Antibody recognition of an Aha1-like domain

The site on this target, an Activator of Hsp90 ATPase homologue 1/2-like C-terminal domain-containing protein from Alphaproteobacteria, poses a mixed chemical problem. Its helices, strands and loops set charged and polar groups beside small nonpolar patches, so a binder must cover those patches while satisfying the groups it takes out of water.

Target sequence: MSTAEVKAKVALNLDADPQAVFAAWVDPSMMERWLFKSPTNTLEAQTDPRAGGAFSIVEHESSEIITHDGRYAICEAPTRLSFTLAVPQHFAGLAQIDVTVTPRASGSHLDFQASGAGPPDAQQLWEKMIANLAQVLKAH

Starting antibody Fv: VH: QVQLVQSGAEVKKPGSSVKVSCKAFGGTSSIRAFSWVRQAPGQGLEWMGRIIPSLGTANYAQKFQGRVTLIADKSTNTAYMELSSLRSEDTAVYYCAGRMLGEDGKDILIWGQGTMVTVSS VL: DIQMTQSPSSLSASVGDRVTITCRASQGIYYSLAWYQQKPEKAPKSLIYAASILYSGVPSRFSGSGSGTDFTLTISSLQPEDFATYYCQQNLILPHTFGGGTKVEIK

Residues are numbered sequentially along each chain. All structures and binding changes are computed, not measured, and reflect how a structure prediction model rates each variant's interface. Each variant is made from and compared with the template, the best design so far.

1. The variant combining heavy-chain L55M with light-chain Y30I/S32E, modelled with the target, appears to be a much weaker binder. In the template, heavy-chain L55 rests on target V58, light-chain Y30 covers target F22, A23, V26 and D27, and light-chain S32 hydrogen-bonds to that same aspartate. The variant cannot be placed reliably, and no single change can be blamed.

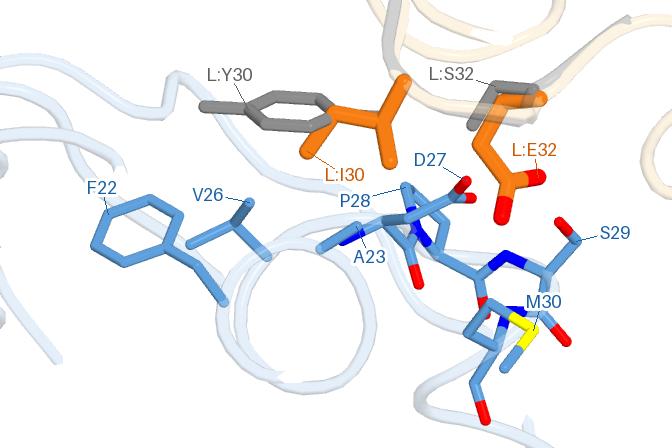
Light-chain Y30I/S32E is overlaid on the template pose near target F22, A23, V26 and D27, with old side chains gray, new ones orange and target residues blue. The close-ups each come from a single predicted structure, whose polar contacts are dashed; a bond that most other predictions lack is treated as absent in the text.

2. Light-chain Y30A sharply lowers predicted affinity. Alanine removes the ring that lies across the target's helical patch around A23 and V26. No dependable complex emerges, but the result suggests that this packing helps anchor the light chain.

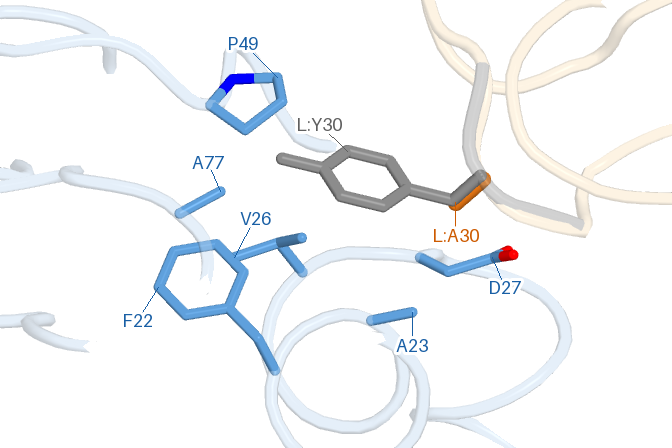
Light-chain Y30A is laid onto the template pose beside target F22, A23, V26 and D27.

3. Under heavy-chain L55F, predicted affinity goes down steeply. Phenylalanine is nonpolar like leucine, but larger and flatter, and may not fit against target V58. The pose is too uncertain to confirm this.

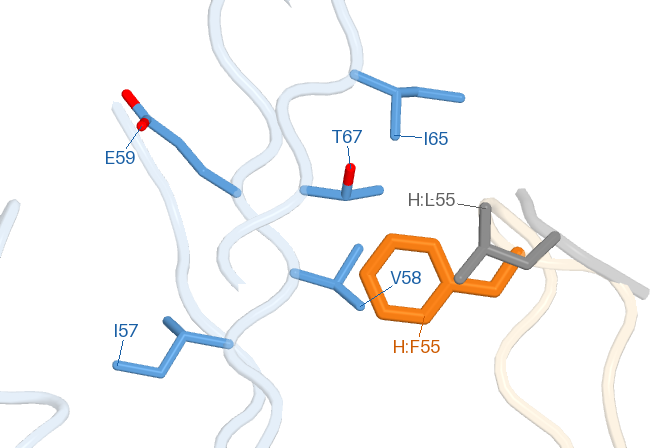
Heavy-chain L55F is superimposed on the template pose near target V58, I65 and T67.

4. The variant with heavy-chain L55Q and light-chain S32Y/S52R is modelled as a far weaker binder. It puts a polar amide beside target V58, a bulky ring where serine bonds to target D27, and a charge where serine grazes target H140. Any of these could contribute, and the binding geometry is unresolved.

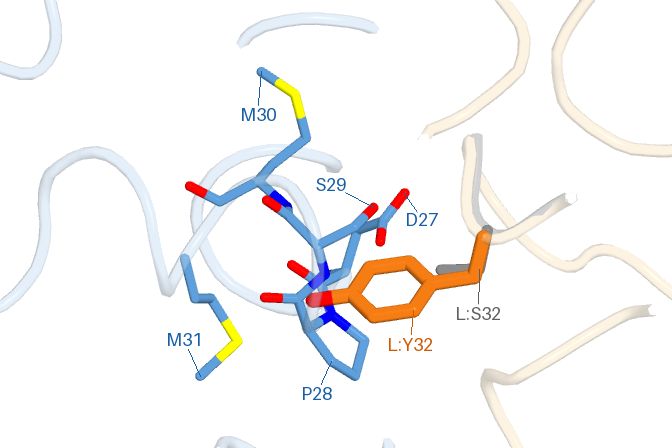
Light-chain S32Y is set on the template pose beside target D27, P28 and S29.

5. Light-chain Y30R greatly reduces predicted affinity. Arginine could in principle pair with target D27, yet no convincing pose results. Taken with the alanine variant, this suggests that the patch needs tyrosine's shape, for which length and positive charge are poor substitutes.

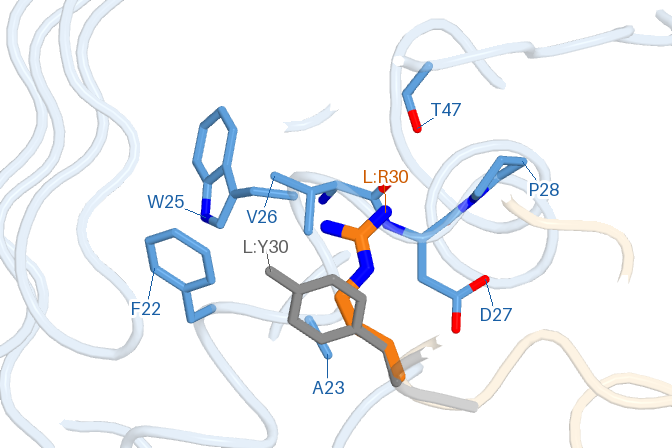
Light-chain Y30R is overlaid on the template pose near target A23, V26 and D27.

6. Under light-chain Y30W/S32K/N91A, expected affinity falls a long way. Tryptophan enlarges the ring, lysine replaces the short hydrogen-bonding partner of target D27, and alanine trims a side chain that skims target P28. With three changes and no trustworthy pose, tryptophan cannot be judged separately.

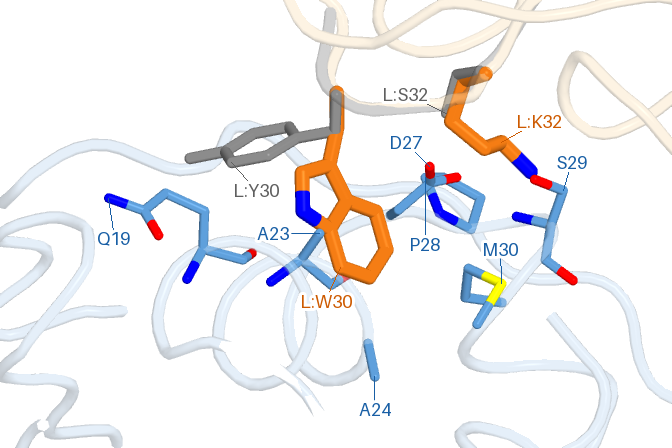
Light-chain Y30W/S32K is laid onto the template pose near target A23, D27 and S29.

7. The variant joining heavy-chain L55M/R99Y to light-chain A50H is predicted to bind much more weakly. Heavy-chain R99 forms salt bridges with target E32 and E44, which neutral tyrosine cannot replace. That loss is a plausible cause, but the changes near target V58 and S29 may also matter, and the pose is uncertain. The starting design remains the template.

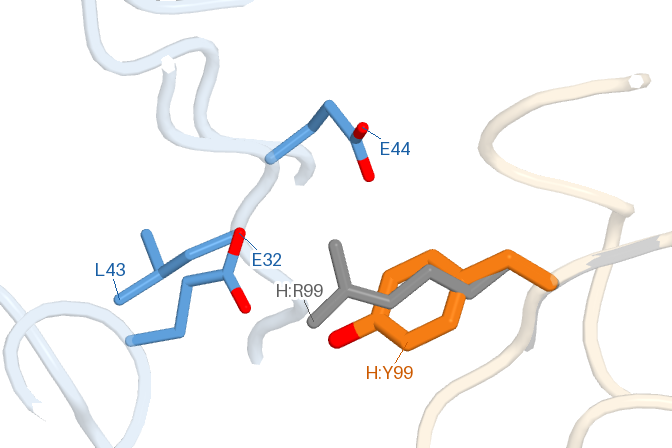
Heavy-chain R99Y is superimposed on the template pose beside target E32, L43 and E44.

8. Heavy-chain R32Y raises predicted affinity. The CDR-H1 arginine hydrogen-bonds to target T42 and lies against T42 and H60, whereas tyrosine lies against T42 and E44. A flat ring on this strand surface apparently outweighs the lost hydrogen bond. The change enters the template.

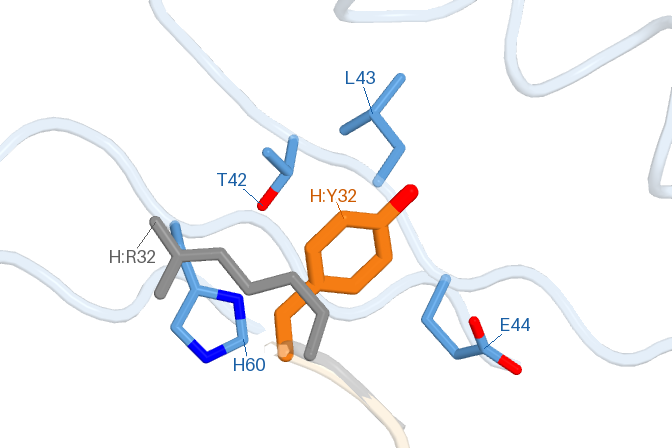
Heavy-chain R32Y is shown with target T42, E44 and H60.

9. Under light-chain L92F, predicted affinity goes up. The CDR-L3 leucine contacts target P49, while phenylalanine reaches both P28 and P49. Aromatic faces pack well against proline rings, which may explain the gain. Nearby, light-chain S32 trades its backbone hydrogen bond to target D27 for a bond to target S29, and light-chain Y30 loses contact with target F22. This variant becomes the template.

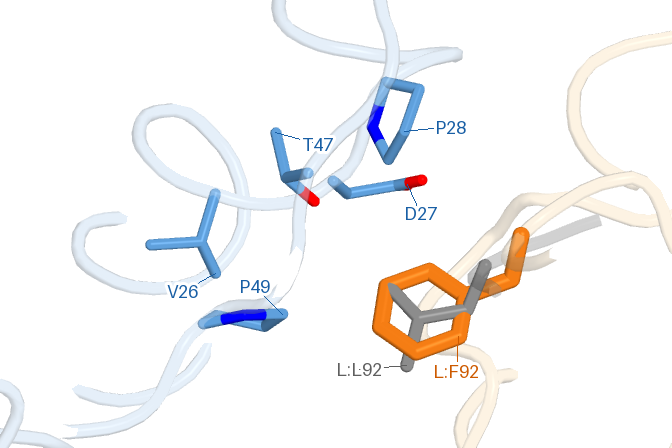
Light-chain L92F is shown with target P28, P49 and their neighbours.

10. The light-chain S52D variant, as modelled, binds about as well as the template. The CDR-L2 serine has no steady contact, and aspartate only brushes target H140, so the position seems peripheral. The change is not kept.

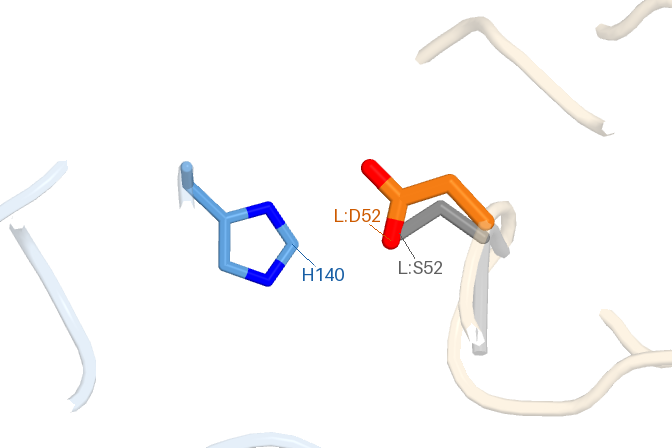
Light-chain S52D appears beside target H140.

11. Light-chain L94F increases predicted affinity. In the current template, this CDR-L3 leucine scarcely reaches target Q46, whereas phenylalanine settles against it. The broader ring probably covers more of the glutamine side chain. The change is carried forward.

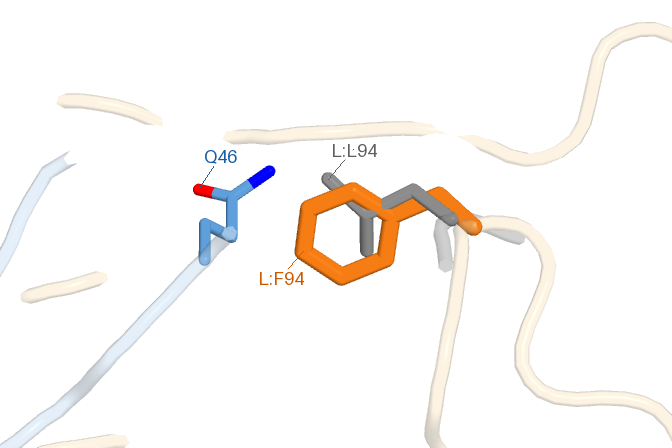
Light-chain L94F appears beside target Q46.

12. Under heavy-chain L101K, predicted affinity holds roughly steady. Lysine preserves this CDR-H3 position's packing against target T40 and T42 and adds hydrogen bonds to the backbone of P39 and N41. It also brings a positive charge near target K37, which may cancel the benefit. The template keeps leucine.

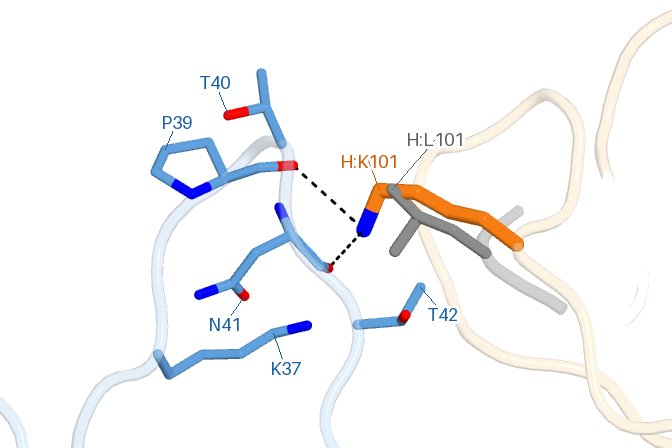
Heavy-chain L101K is shown with target K37, P39, T40, N41 and T42.

13. The heavy-chain M100G variant shows little difference in modelled binding. Methionine makes no persistent target contact, and glycine only grazes target T42, so the side chain seems to contribute little to recognition. The template is unchanged.

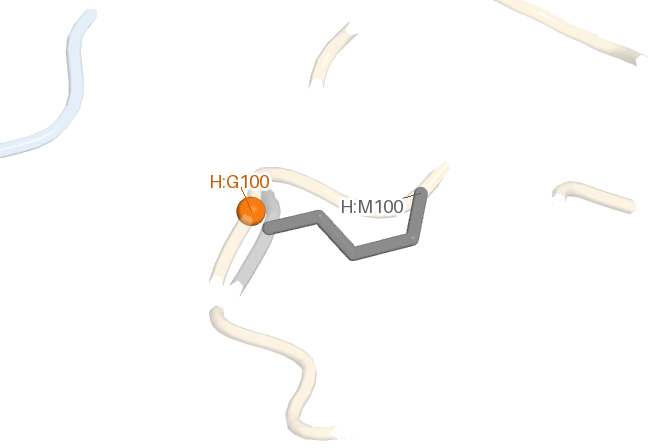
Heavy-chain M100G is shown with no target residue close enough to draw.

14. Heavy-chain Y32P/L101F with light-chain Y30V lowers predicted affinity severely. Proline hardly reaches target T42 and H60, where the heavy-chain tyrosine now rests. Phenylalanine keeps target T42 but loses T40, and valine keeps target A23 and D27 but loses V26. Thinner packing on both chains probably accounts for the decline, though the contributions cannot be separated. None of the changes is kept.

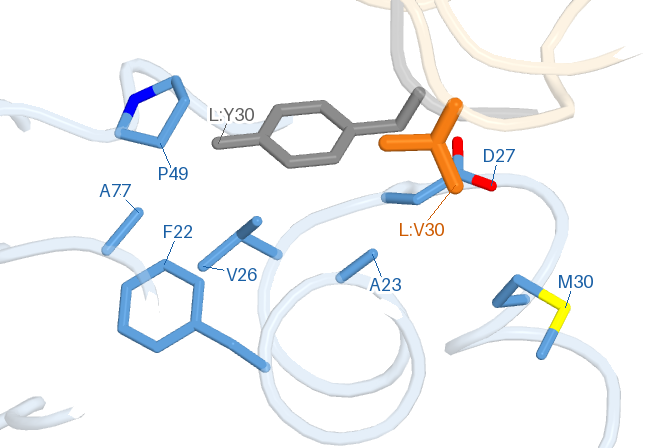
Light-chain Y30V is shown with target A23, V26 and D27.

15. Under light-chain A50Y, computed affinity drops sharply. The CDR-L2 alanine sits lightly against target S29. Tyrosine presses on target S29 and R33, while light-chain I53 loses its own contact with that arginine. The ring may crowd a space suited to a small residue, although the contacts do not fully explain so large a loss. Alanine stays.

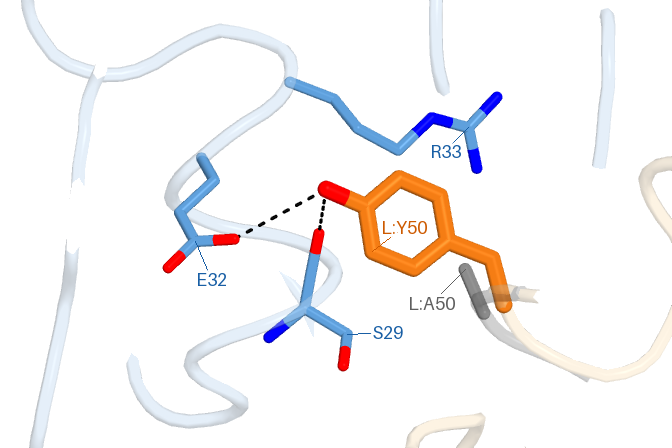
Light-chain A50Y is shown with target S29, E32 and R33.

16. The variant combining heavy-chain A33V/R99K with light-chain H96K is modelled as a stronger binder. Heavy-chain V33 packs against target E44, which alanine only skims. Heavy-chain K99 retains the salt bridges to target E32 and E44 and adds a hydrogen bond to the backbone of L43. Light-chain K96 just reaches target E44, where histidine has no steady contact. Elsewhere, some contacts are lost, while the backbone of heavy-chain G105 gains a bond to target K37. A better fit around the glutamates is a reasonable inference, but credit belongs to the set, which is kept whole.

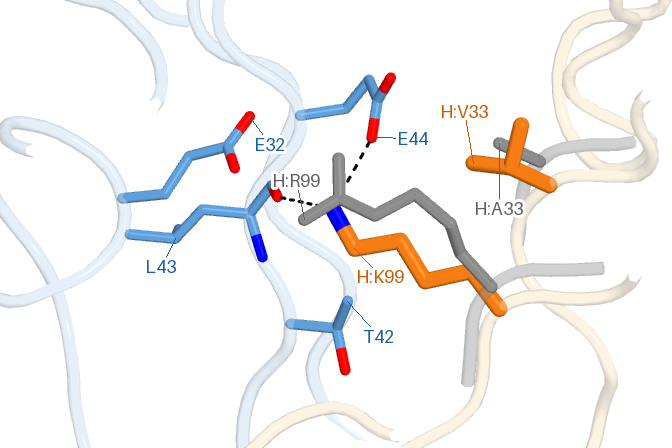
Heavy-chain A33V/R99K is shown with target E32, T42, L43 and E44.

The best design carries heavy-chain R32Y/A33V/R99K and light-chain L92F/L94F/H96K. It is predicted to bind far better than the starting antibody, with a confidently modelled interface.

Final sequence: VH: QVQLVQSGAEVKKPGSSVKVSCKAFGGTSSIYVFSWVRQAPGQGLEWMGRIIPSLGTANYAQKFQGRVTLIADKSTNTAYMELSSLRSEDTAVYYCAGKMLGEDGKDILIWGQGTMVTVSS VL: DIQMTQSPSSLSASVGDRVTITCRASQGIYYSLAWYQQKPEKAPKSLIYAASILYSGVPSRFSGSGSGTDFTLTISSLQPEDFATYYCQQNFIFPKTFGGGTKVEIK

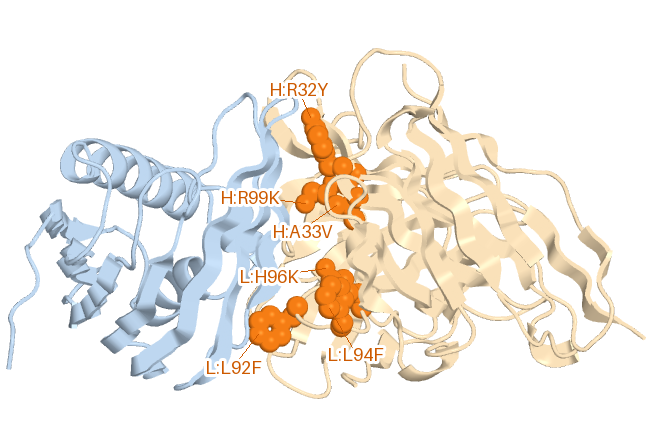
The final complex shows the target in pale blue, the binder in pale orange and side chains that differ from the start as orange spheres.

The predictions favor a binder that combines well-placed aromatic rings with positive charge facing target E32 and E44. On the light chain, they favor tyrosine at 30 over target A23, V26 and D27, phenylalanine at 92 against target P28 and P49, and phenylalanine at 94 against target Q46. Light-chain Y31 and I53 add packing, while the small light-chain S32 hydrogen-bonds to target D27 and S29. On the heavy chain, they favor tyrosine at 32 over target T42 and H60, leucine at 55 against target V58, and a cation at 99, best seen as lysine together with heavy-chain V33 and light-chain K96.

The same predictions argue against removing the ring at light-chain 30 or introducing one at light-chain 50 or heavy-chain 55. Enlarging light-chain S32 and neutralizing heavy-chain 99 are also suspect, although both are tested only in combination. An added ring appears to help where it extends an existing contact and has room to lie against the target.